# Design review: a nanobody against an MBL fold metallo-hydrolase

The nanobody covered a surface of the target, an MBL fold metallo-hydrolase, made mostly of loops, where hydrophobic side chains lay among many charged ones. All structures and binding outcomes described here were computed, and none was measured.

Target sequence: MALPNGVYDLPIDVSLGDREMTLTPTAVETPRGLLLLDVGMPDGIDDLAGVLDGEGLDLDDTWAVVLTHQDIDHAGCLAAVVERTDAVVFAHEADAPYIEGEKELLKSSEERPMAIDPTSIDVRLTGGEAFATDAGPMEIIHTPGHTPGHVSCYFPEEELLITADALNAPEGELVGPREGATPEMETAWESVETIATHDIDHAVCFHGGYVEDGTERIEALLADR

Starting nanobody (VHH): EVQLVESGGGLVQPGRSLTLSCAASGFDGRFYPLTWYRQAPGKQRELVAFIIGRYKKYADSVKGRFTISRDNAKNSIYLQMNSLRPEDTALYYCAALPLLAYLPNDENDYWGQGTQVTVSS

Numbering is sequential along each chain and follows no antibody scheme. Initially, the binder's CDR1 lay against target V14, L16, M41, D43 and D47. CDR2 covered P42, I72 and much of the target loop from P113 to P118, while CDR3 reached L16, M21, R112 and R178, among others. This design served as the first lead.

1. The first candidate carried N105->P in CDR3, where the asparagine had rested against target R112. In this variant, the predicted interaction with the target was strengthened, and it became the current lead. The proline only grazed R112, and binder L103 lost target L16, so the contacts did not explain the gain. Proline may have restrained the loop in a suitable shape.

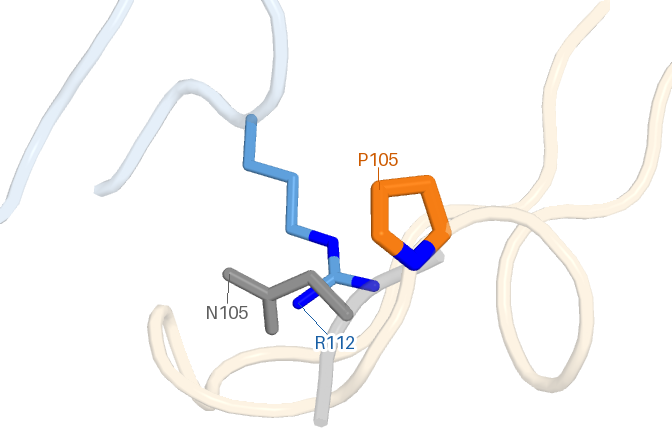
N105->P beside target R112, with the old binder laid onto the new pose, the old side chain gray, the new one orange and the target blue. Only one of the repeated predictions is pictured each time, with dashes for its possible hydrogen bonds; a bond that most other predictions lack is treated as absent in the text.

2. D28->E lengthened a CDR1 side chain that had only brushed target S15. Following this substitution, modelled binding was essentially unaltered, and the lead stayed. The glutamate found no lasting partner, which suggested a peripheral position.

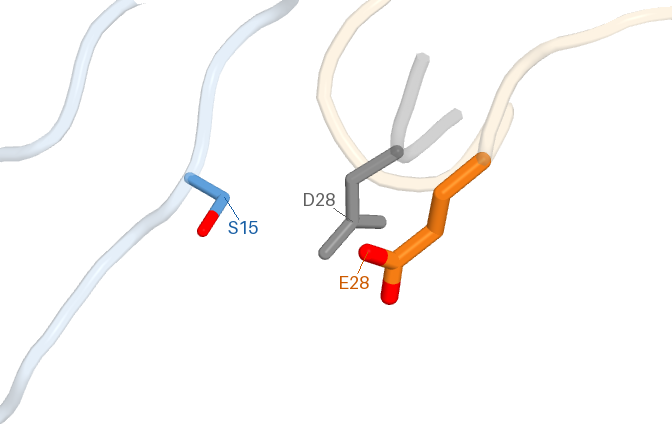
D28->E near target S15.

3. F31->Y + Y32->R + Y102->G changed three aromatic residues. In CDR1, F31 had touched target V14, L16 and M41, and Y32 had touched L16; in CDR3, Y102 had lain against target R178, G180 and A181. The computed outcome was a greatly destabilized complex, and the candidate was dropped. Y31 gained a hydrogen bond to target D47 but left L16, R32 scarcely reached L16, and G102 made only a backbone hydrogen bond to R178. Lost aromatic packing was a plausible cause, though no single substitution could be blamed.

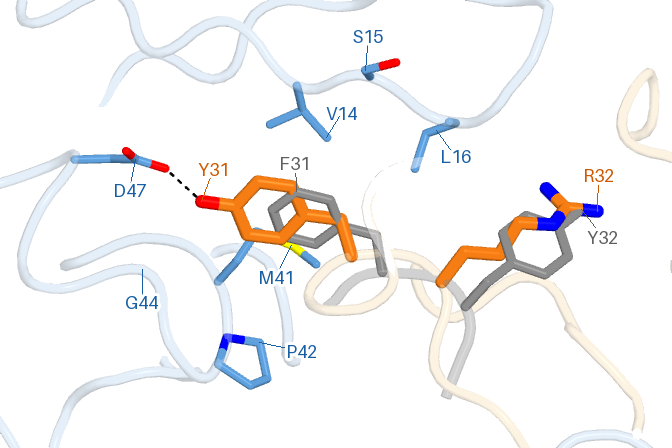
F31->Y + Y32->R among target V14, L16, M41 and D47.

4. L97->I + L100->V + N108->Q all fell in CDR3. L97 had contacted target R112, L100 had met L16 and M21 and made a backbone hydrogen bond to R112, and N108 had hydrogen-bonded to R19. Predicted target engagement was reduced relative to the current lead, which was retained. I97 and V100 kept their packing, but Q108 left R19, and binder positions 100 and 101 lost their backbone bonds to R112. Together the changes may have loosened the loop's hold on that arginine.

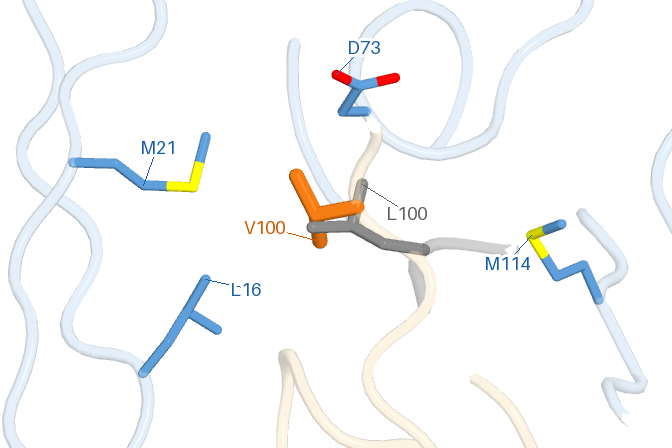
L100->V with target L16, M21, D73 and M114.

5. Y32->V replaced the CDR1 ring that leaned on target L16. With this substitution, binding was expected to be comparable, so the lead did not change. Valine still reached L16, suggesting that a smaller hydrophobic group sufficed there.

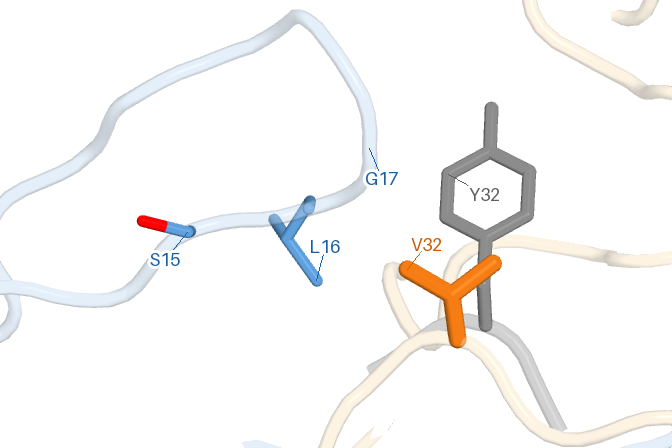
Y32->V beside target S15, L16 and G17.

6. F50->R + R54->Y + L100->V spanned CDR2 and CDR3. F50 had covered target P113 and A115, R54 had formed salt bridges with E83 and D117, and L100 had sat against L16 and M21. Once these were introduced, the nanobody became a weaker predicted binder, and they were discarded. R50 stayed on P113 and bonded to its backbone but lost A115, Y54 gave up both salt bridges, and V100 touched M21, M41 and D73. Binder K57 also lost its salt bridge to target E104. Poorer charge pairing may have contributed, although the effects were not separated.

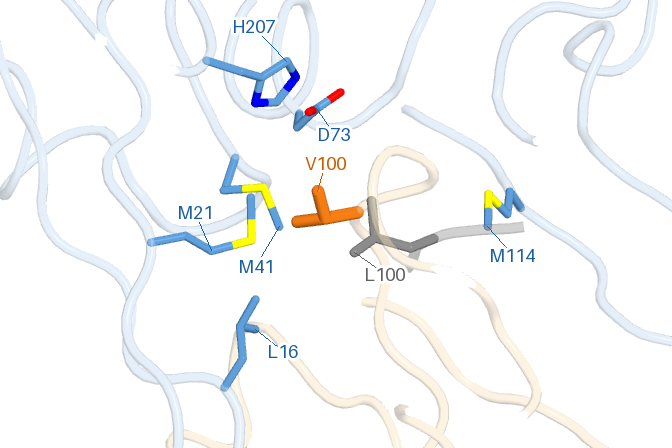
L100->V amid target L16, M21, M41 and D73.

7. T35->L + F50->M + N108->W placed a substitution in each CDR. T35 had grazed target P113, F50 had covered P113 and A115, and N108 had bonded to R19. In this candidate, the modelled interaction was greatly weakened, and the lead stood. L35 and M50 both met P113, and W108 lay on L16 and R19. Framework Y37 and R70 lost their links to target E110 and D43, so the altered bulk may have shifted how the binder sat.

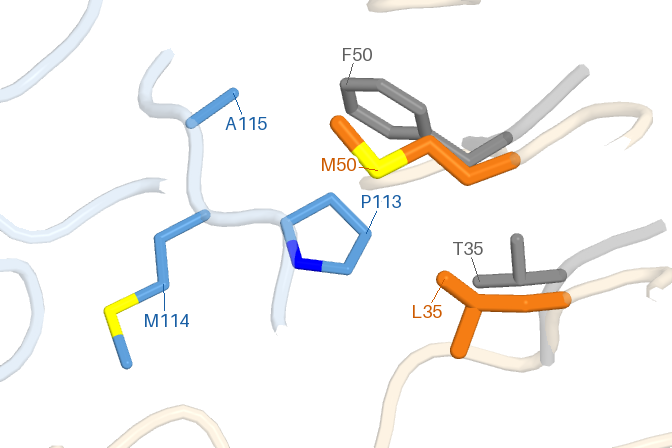
T35->L + F50->M against target P113, M114 and A115.

8. Y55->W enlarged a CDR2 ring that had lain along target A115, I116, D117 and P118. Following the change, predicted binding was sharply reduced, and tyrosine was kept. Tryptophan held only A115 and P118, and binder A101 lost its backbone bond to target R112. The larger ring probably fitted this loop poorly.

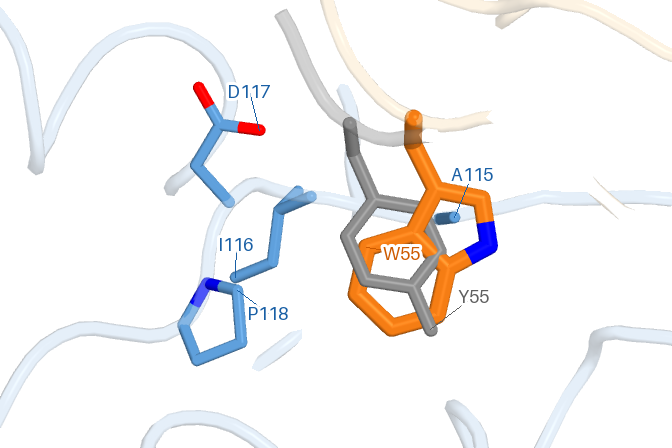
Y55->W along target A115, I116, D117 and P118.

9. I52->F + R54->Y + P105->E altered CDR2 and CDR3. I52 had contacted target P42 and M114, R54 had paired with E83 and D117, and P105 had skimmed R112. The predicted outcome was a much less stable complex, and the candidate was set aside. F52 traded M114 for I72, Y54 formed no salt bridges, and E105 hardly reached target R178. Losing the charge pairs and the previously favored proline could each have mattered.

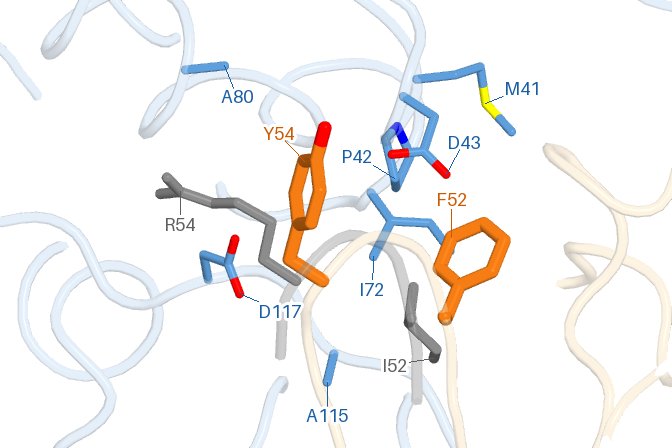
I52->F + R54->Y near target P42, D43, I72 and D117.

10. R30->S + F31->I + I52->M involved CDR1 and CDR2. R30 had touched target D43 and formed a salt bridge with D47, F31 had covered V14, L16 and M41, and I52 had met P42 and M114. Computed engagement fell relative to the current lead, which remained in place. M52 contacted P42, I72 and A115, but neither S30 nor I31 held the target steadily. Disengagement of these CDR1 positions was a likely but unisolated cause.

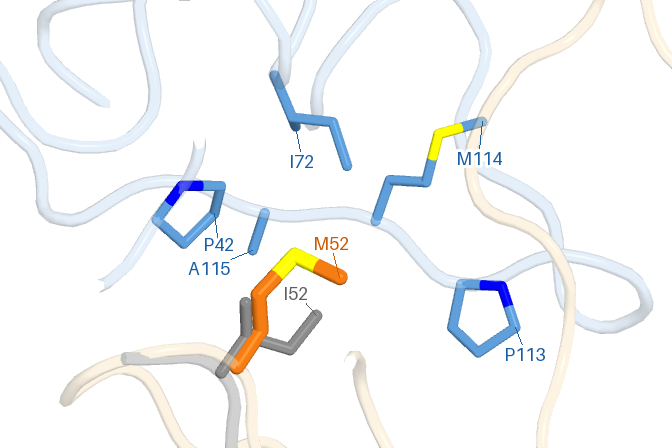
I52->M with target P42, I72, M114 and A115.

11. N108->F removed the CDR3 amide that had hydrogen-bonded to target R19. With this change, binding was predicted to be comparable, and the lead was kept. Phenylalanine lay against R19, perhaps making up for the lost bond through packing.

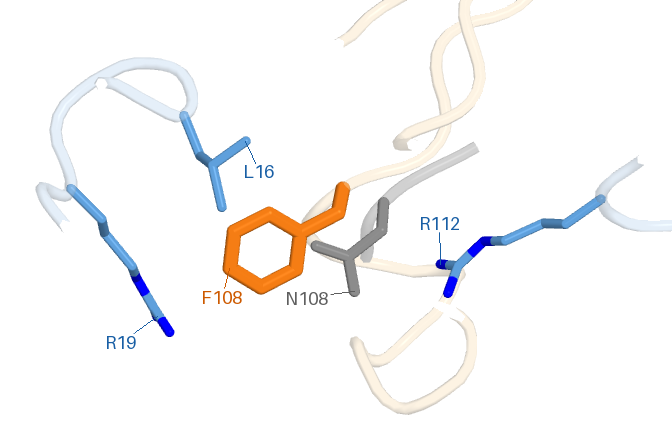
N108->F near target L16, R19 and R112.

12. L100->R put a charge in CDR3 where leucine had contacted target L16 and M21 and made a backbone bond to R112. Once it was introduced, the nanobody became a far weaker binder in the model, and the candidate was rejected. R100 left both hydrophobic partners, made a backbone bond to target R178 and sat close to R112. Lost packing and repulsion between positive charges probably acted together.

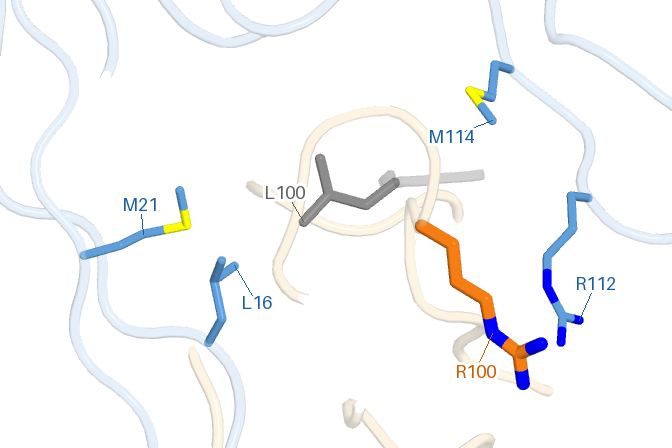
L100->R among target L16, M21, R112 and M114.

13. D28->Y placed a ring at the CDR1 position that had brushed target S15. In this variant, the predicted interaction was preserved, and the lead was unchanged. Like glutamate, tyrosine made no persistent contact, consistent with a position at the rim.

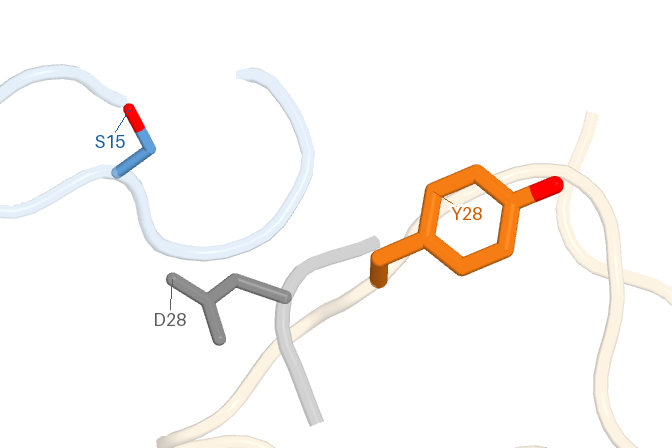
D28->Y near target S15.

14. P33->S + L100->I + A101->P changed CDR1 and CDR3. P33 had lacked a steady partner, L100 had touched target L16 and M21, and both L100 and A101 had made backbone bonds to R112. Following these substitutions, predicted binding was enhanced, and the candidate became the lead. I100 kept the leucine's contacts and added target M41 and D73, P101 exchanged the R112 bond for packing against D71, K107 and M114, and S33 grazed P113. Fuller packing and a stiffer CDR3 may have helped, but none of the three was tested alone.

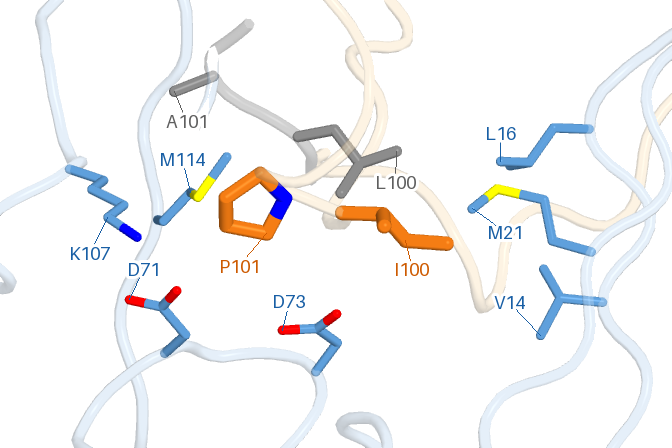
L100->I + A101->P with target L16, M21, D71, D73, K107 and M114.

The best design overall carried P33->S + L100->I + A101->P + N105->P. Its predicted binding was far better than that of the starting nanobody, and its interface was modelled with confidence.

Final sequence: EVQLVESGGGLVQPGRSLTLSCAASGFDGRFYSLTWYRQAPGKQRELVAFIIGRYKKYADSVKGRFTISRDNAKNSIYLQMNSLRPEDTALYYCAALPLIPYLPPDENDYWGQGTQVTVSS

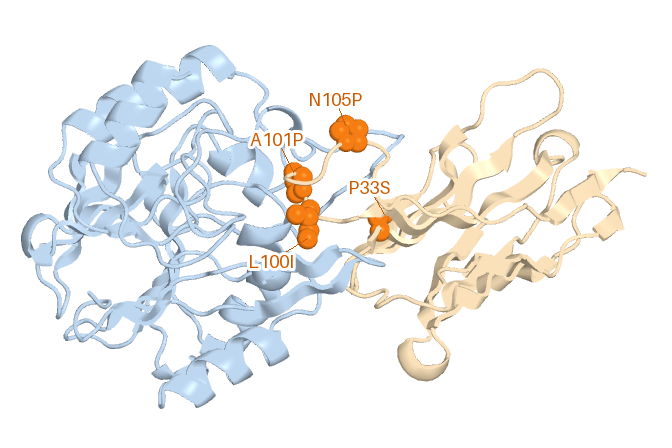
The whole final complex, with the target pale blue, the binder pale orange and the side chains that differ from the start as orange spheres.

For this target, the predictions favored a hydrophobic, proline-rich CDR3 making backbone hydrogen bonds to target R112. Binder position 100 suited leucine or isoleucine against target L16 and M21. Proline at 105 helped on its own, while proline at 101 was supported only in combination. The best model also kept binder F31 on target V14, L16 and M41, F50 and Y55 along the loop around A115, I52 against P42, I72 and M114, and Y102 on R178. Binder R30, R54, K57 and R70 paired with the target's acidic residues. Of these retained residues, only Y55 was tested singly. Binder positions 28, 32 and 108 tolerated the single substitutions tried. The predictions most clearly disfavored arginine at 100 and tryptophan at 55 and, with less certain attribution, combinations that shortened position 100 to valine or removed aromatic packing or salt bridges.